The target is nitrogen regulatory protein P-II, a small signalling protein that helps cells control nitrogen metabolism.

Target sequence: MKLYNVKLLTITCEILAQENIIEILKKHEITGYTTYEVDGNGARGLRGQGLKTEKNVKVEVIMREEKLQDIVEEISRTLFANYAIVLYVSDVGVLRPEKF

The binding site combines a helix (E65, L68, Q69, V72, E73, S76 and R77), a loop bearing F80 and Y83, and a strand running from I85 to V89. The binder is a nanobody of 123 residues, numbered sequentially along the chain rather than by an antibody scheme.

Starting nanobody: QVQLVESGGGLVQAGGSLRLSCAASGRISSLGAMAWFRQAPGKEREFVAAVILRRITAYADSVKGRFTISRDNAKNTVFLQMNSLKPEDTAVYYCAARQKAILSISAEVFDYWGQGTQVTVSS

At the outset, the nanobody's CDR3 lies along the target strand, with backbone hydrogen bonds from A101 to the target's V89 and from L103 to its L87. From CDR2, L53 meets the same strand and I56 rests on the helix. All structures and effects described here come from computational prediction, and real binding may differ.

Each mutant is compared with the parent sequence, meaning the best design up to that point. Mutations are always in the nanobody.

## Mutant 1: L31S

L31S leaves predicted affinity essentially unchanged. Position 31 lies in CDR1, and neither leucine nor serine makes a lasting contact with the target. Elsewhere, the nanobody's I102 loses its contact with the target's Y88, at no evident cost. Trading a hydrophobic side chain for a small polar one seems to matter little away from the interface. The mutation is not kept.

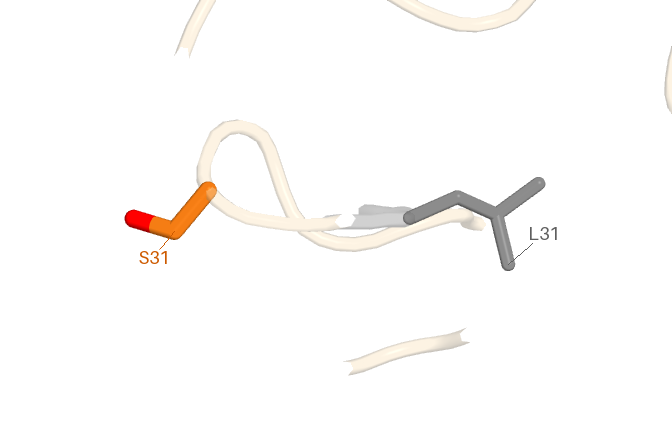
L31S, with the old binder overlaid on the new pose and no target residue near enough to draw; close-ups show the old side chain in gray, the new in orange and target residues in blue. In every panel, a dashed line is a polar contact in that particular model; some don't hold up in repeat predictions, and the text doesn't count them.

## Mutant 2: K100T

With K100T, predicted affinity rises. The lysine in CDR3 lies against the target's Y88, whereas the shorter threonine has no steady partner. The pose shifts, however. The nanobody's framework residue F47 reaches the target's F80, and its L53 gains a contact with L68 and a backbone hydrogen bond to Q69, while its I56 leaves L68. The benefit probably comes from this reseating, since threonine itself adds no contact. K100T enters the parent sequence.

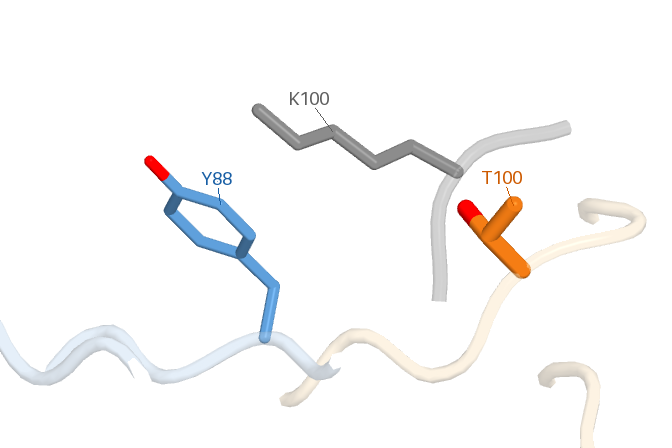
K100T beside the target's Y88.

## Mutant 3: L103T

L103T is expected to hurt badly. In the parent sequence, this CDR3 leucine nestles against the target's S76, F80 and L87, where helix, loop and strand come together, and its backbone pairs with L87. With threonine, no reliable binding pose emerges. A shorter side chain carrying a hydroxyl is probably a poor filler for this largely hydrophobic spot. Leucine stays.

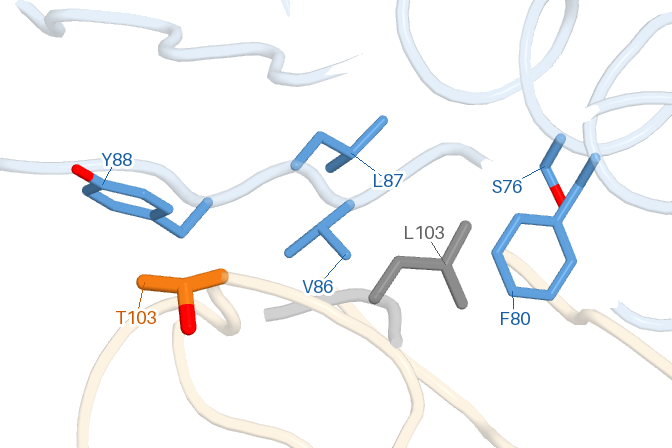
L103T overlaid on the earlier design's pose, with the target's S76, F80, V86, L87 and Y88.

## Mutant 4: L103F

The L103F mutant is predicted to bind far more weakly, and it cannot be placed on the target with confidence. Phenylalanine preserves the hydrophobic character of leucine, but its ring is larger and rigid. Together with the threonine result, this suggests that the space beside the target's F80 and L87 selects for size and shape as well as hydrophobicity. The mutation is discarded.

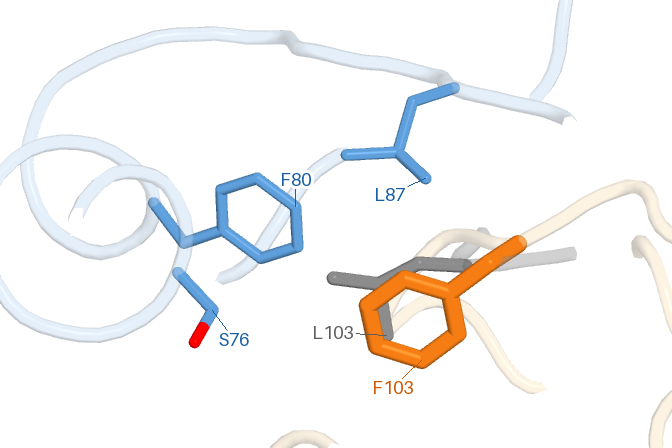
L103F with the target's S76, F80 and L87.

## Mutant 5: L53G

Predicted affinity falls steeply with L53G. The CDR2 leucine spans the target's helix and strand, touching L68, V72 and V89, while its backbone hydrogen bonds to Q69. The glycine mutant has no dependable pose. Removing the side chain presumably uncovers this hydrophobic patch, and the added backbone freedom may also loosen CDR2. L53 is retained.

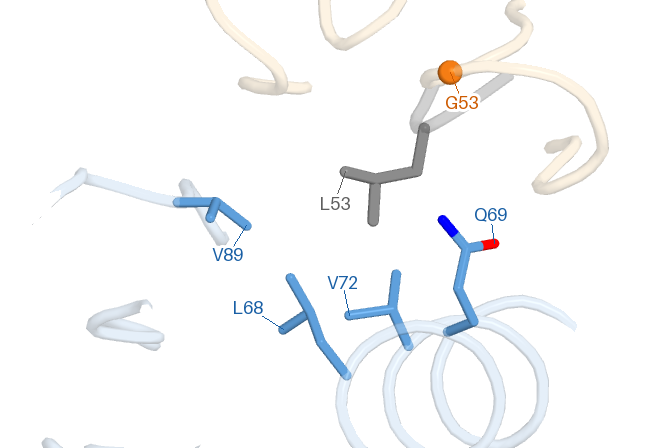
L53G overlaid on the earlier design's pose, with the target's L68, Q69, V72 and V89.

## Mutant 6: I105P

I105P brings a large increase in predicted affinity. Isoleucine at this CDR3 position touches the target's G45, L46 and F80, and proline keeps only F80. The pose shifts again. The nanobody's T57 now hydrogen bonds to the target's Q69, including through its backbone, and framework residue D61 comes against R77. Meanwhile, the nanobody's L53 gives up L68, V72 and its bond to Q69.

Proline restricts the backbone and offers a nonpolar ring to an aromatic partner, so it may hold CDR3 in a shape that seats the whole nanobody better. The parent sequence now carries K100T and I105P.

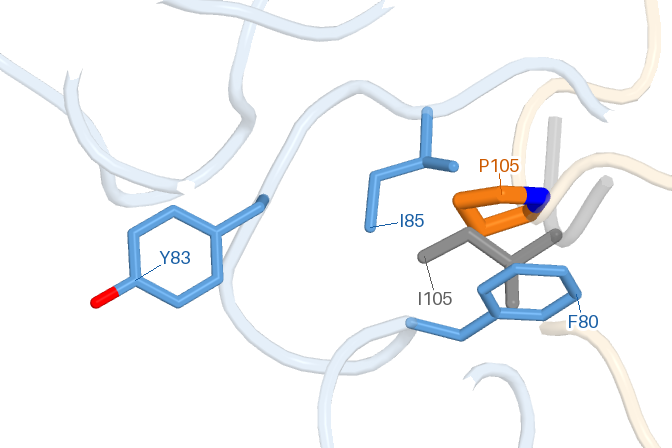
I105P, with the old binder overlaid on the new pose, near the target's F80, Y83 and I85.

## Mutant 7: R54G

R54G makes no appreciable difference to predicted binding. Although it directly follows L53 in CDR2, the arginine has no persistent contact with the target, and neither does glycine. Its charge and length appear dispensable, showing how differently adjacent loop positions can respond to the same substitution. The parent sequence is unchanged.

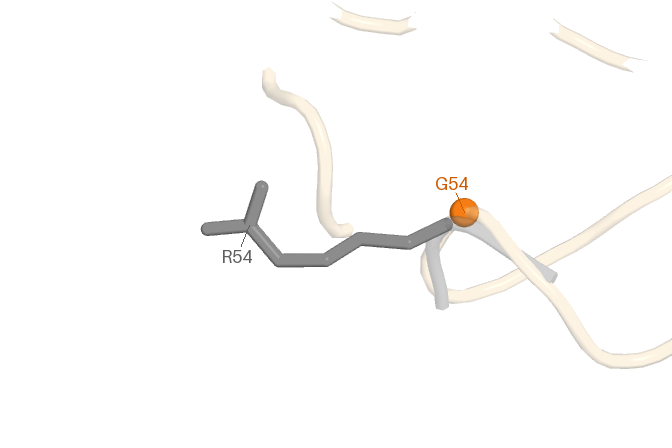
R54G, with no target residue close enough to be shown.

## Mutant 8: A101L

Predicted affinity decreases sharply with A101L. The CDR3 alanine binds through its main chain, which hydrogen bonds to the backbone of the target's V89. With leucine, the prediction finds no convincing arrangement of the complex. Backbone pairing requires two chains to approach closely, and a larger side chain may prevent that here. Alanine stays.

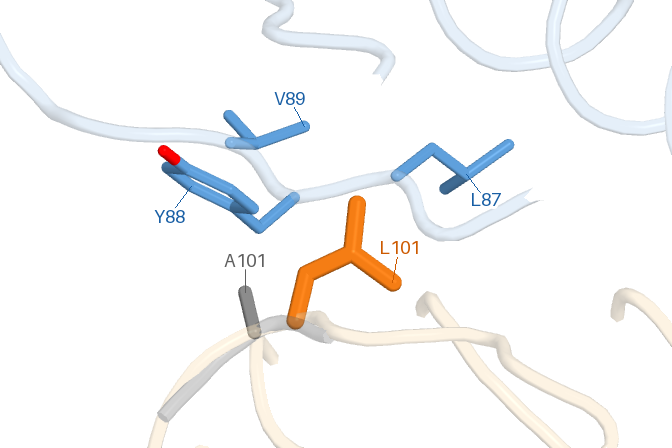
A101L beside the target's L87, Y88 and V89.

## Mutant 9: A107G

The A107G mutant is predicted to bind about as well as the parent sequence. Position 107 comes after the stretch of CDR3 that grips the target, and neither residue makes a stable contact there. Losing a methyl group and gaining flexibility seem to be tolerated in this part of the loop. The mutation is not adopted.

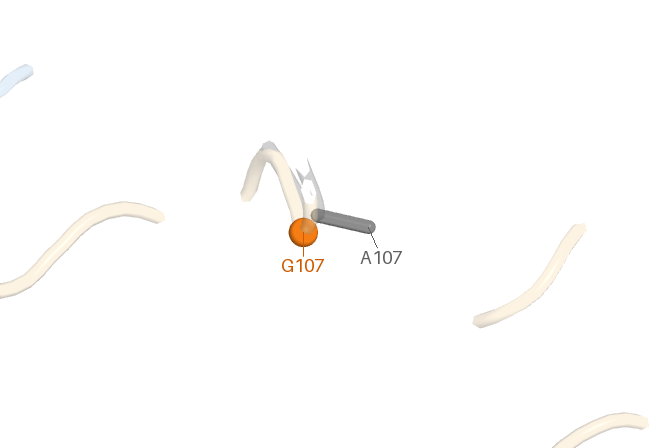
A107G, with no target residue within drawing range.

## Mutant 10: Y59L

Y59L is expected neither to help nor to hurt. The CDR2 tyrosine forms a main-chain hydrogen bond with the backbone of the target's R77, whereas leucine only grazes S76 and R77. Elsewhere, the nanobody's I56 regains contact with the target's L68. That gain might offset the lost bond, or the bond may simply contribute little. Tyrosine remains in the parent sequence.

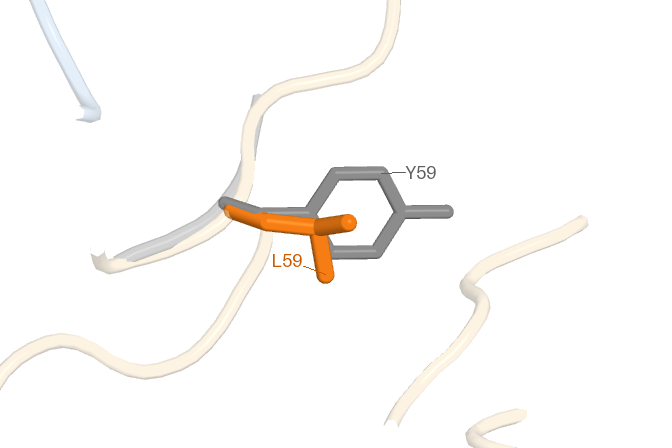
Y59L, with no target residue near enough to appear.

## Mutant 11: L103T

Made again, now alongside P105, L103T still causes a large drop in predicted affinity. The leucine in this parent sequence contacts the target's F80 and L87 and pairs with the L87 backbone, while the threonine mutant once more lacks a credible pose. The improvement from proline evidently cannot make up for a small polar residue at this position. L103 is kept.

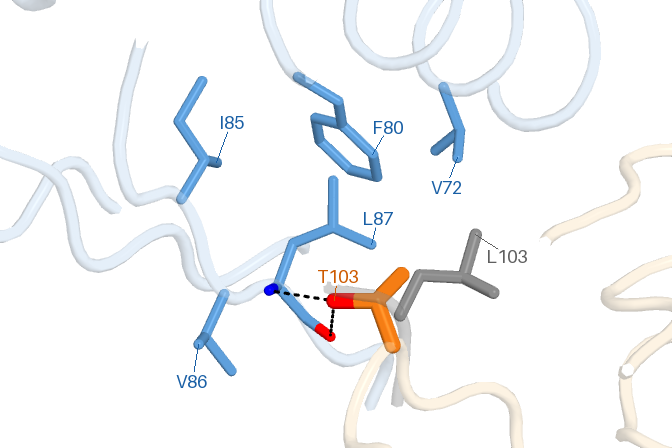
L103T among the target's V72, F80, I85, V86 and L87.

## Mutant 12: S104D

The S104D mutant is predicted to bind much more weakly. Serine at this CDR3 position hydrogen bonds to the backbone of the target's I85 and lies against V86. Aspartate keeps the V86 contact but loses the bond, and a new contact between the nanobody's I52 and the target's V89 does not compensate. The likely explanation is that a small hydroxyl suits the strand edge, while a bulkier carboxylate cannot donate a hydrogen bond and brings charge next to a nonpolar residue. Serine stays.

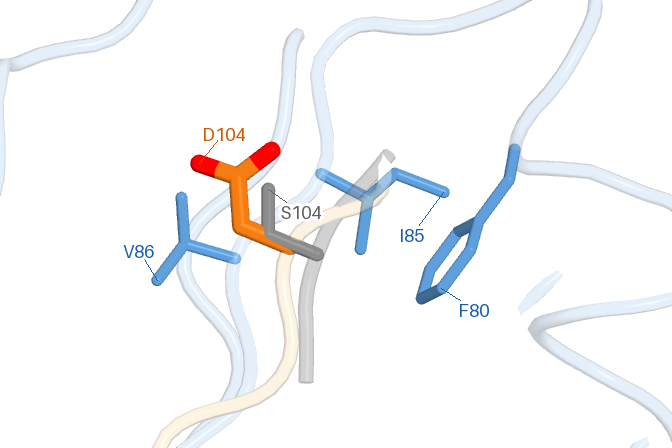
S104D with the target's F80, I85 and V86.

## Mutant 13: Y59K

Predicted affinity holds roughly steady with Y59K. Like leucine before it, lysine loses the backbone bond to the target's R77 and only brushes S76 and R77. This time no contact is gained elsewhere, which suggests that the bond is of minor importance. Aromatic, aliphatic and positively charged side chains all fare similarly at position 59. The parent sequence stands.

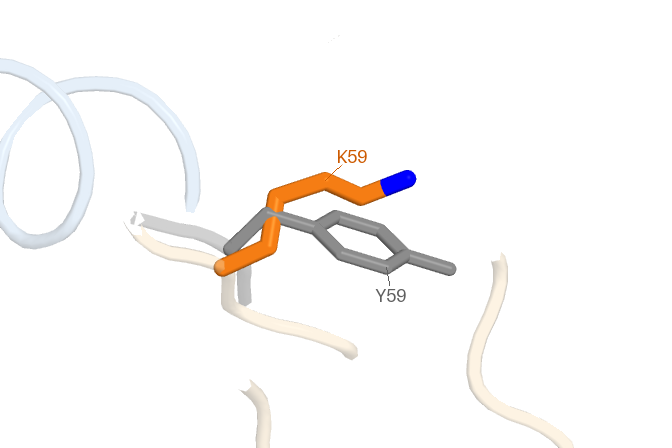
Y59K, with no target residue close enough to draw.

## Mutant 14: A101V

A101V is expected to hurt substantially. Valine preserves the backbone hydrogen bond to the target's V89 and even adds a contact with that residue. However, the nanobody's L53 loses its own hold on V89, and its T57 loses a hydrogen bond to the target's Q69. The extra bulk seems to displace CDR2, so a local gain comes at the expense of the wider interface. As with leucine, the position appears to lack room for more than alanine, which is retained.

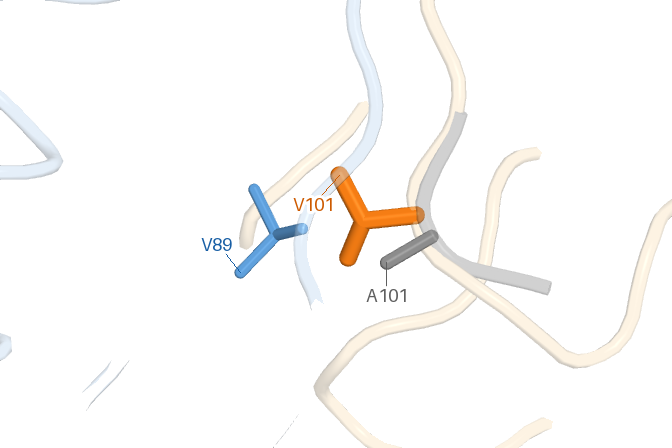
A101V against the target's V89.

## Mutant 15: L103I

L103I has little effect on predicted affinity. Isoleucine maintains the contact with the target's F80 and the backbone bond to L87, though it no longer fits against L87 as leucine does. Contact with the target's Y88 passes from the nanobody's I102 to its T100.

Isoleucine branches at the beta carbon just as threonine does, so branching alone is unlikely to explain the L103T results. An aliphatic side chain of about leucine's volume seems to be what matters. With nothing gained, leucine stays.

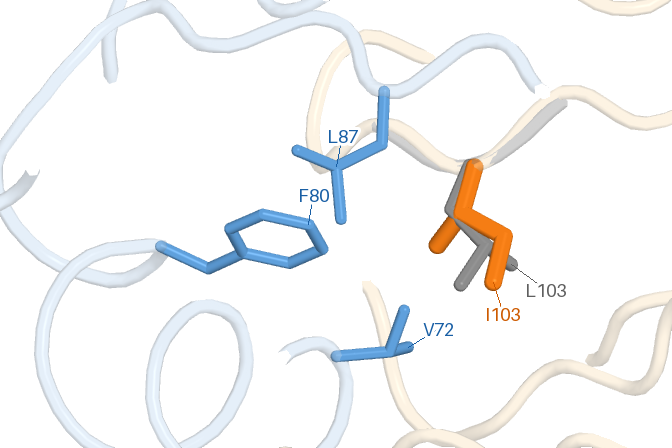
L103I with the target's V72, F80 and L87.

## Mutant 16: S104F

With S104F, predicted affinity falls a long way, and no trustworthy pose is found. Phenylalanine has no hydroxyl to reproduce serine's hydrogen bond to the target's I85 backbone, and its ring may crowd the space beside V86. Since both a charged and an aromatic replacement do poorly, the position probably depends on serine's small size and hydrogen bonding. The mutation is not carried forward.

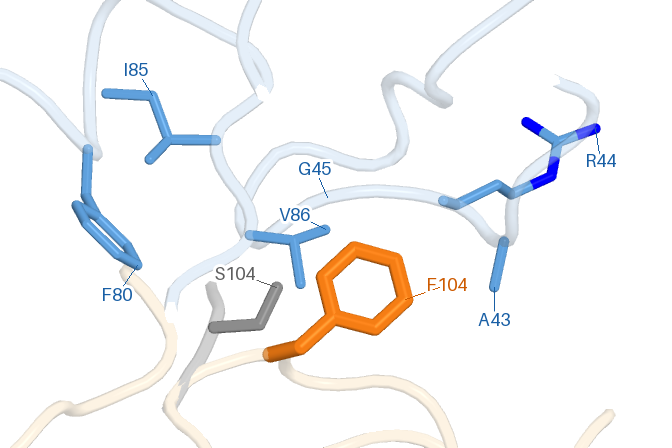
S104F with the target's A43, R44, G45, F80, I85 and V86.

## What the target favors

The best design overall carries K100T and I105P. It is predicted to bind far more tightly than the starting nanobody, with a confidently modelled interface.

Final nanobody: QVQLVESGGGLVQAGGSLRLSCAASGRISSLGAMAWFRQAPGKEREFVAAVILRRITAYADSVKGRFTISRDNAKNTVFLQMNSLKPEDTAVYYCAARQTAILSPSAEVFDYWGQGTQVTVSS

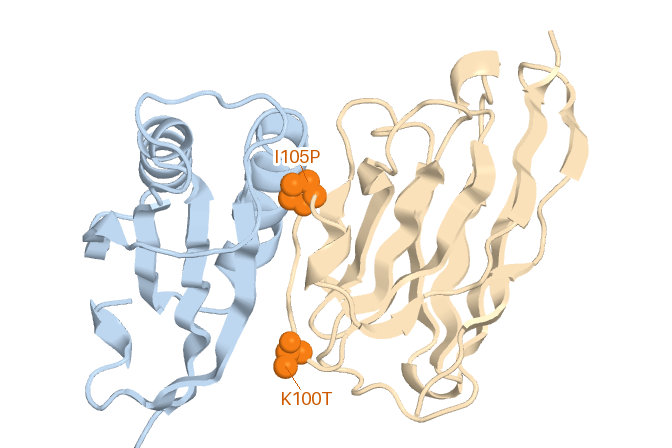
The final complex, with the target in pale blue, the nanobody in pale orange and the side chains changed from the start as orange spheres.

The predictions favor a CDR3 that pairs closely with the target's strand from I85 to V89. On the nanobody, this calls for a small alanine at 101, leucine or isoleucine at 103 against the target's F80, and serine at 104 to bond with the I85 backbone. Proline at 105 and threonine at 100 are favored over the starting residues, apparently for their effect on the pose.

CDR2 supplies a second hold, with hydrophobic L53 on the target's V89, I56 on Q69 and V72, and T57 bonding to Q69. The nanobody's R55 and K64 form salt bridges with the target's E65 and E73, although K64 also lies near the like-charged R77. Of these positions, only 53 is tested by mutation, and in an earlier pose. Nanobody positions 31, 54, 59 and 107 tolerate the substitutions tried.

The changes to avoid, according to the predictions, are added bulk at 101, a small polar or an aromatic residue at 103, a negative charge or large ring at 104, and loss of the side chain at 53.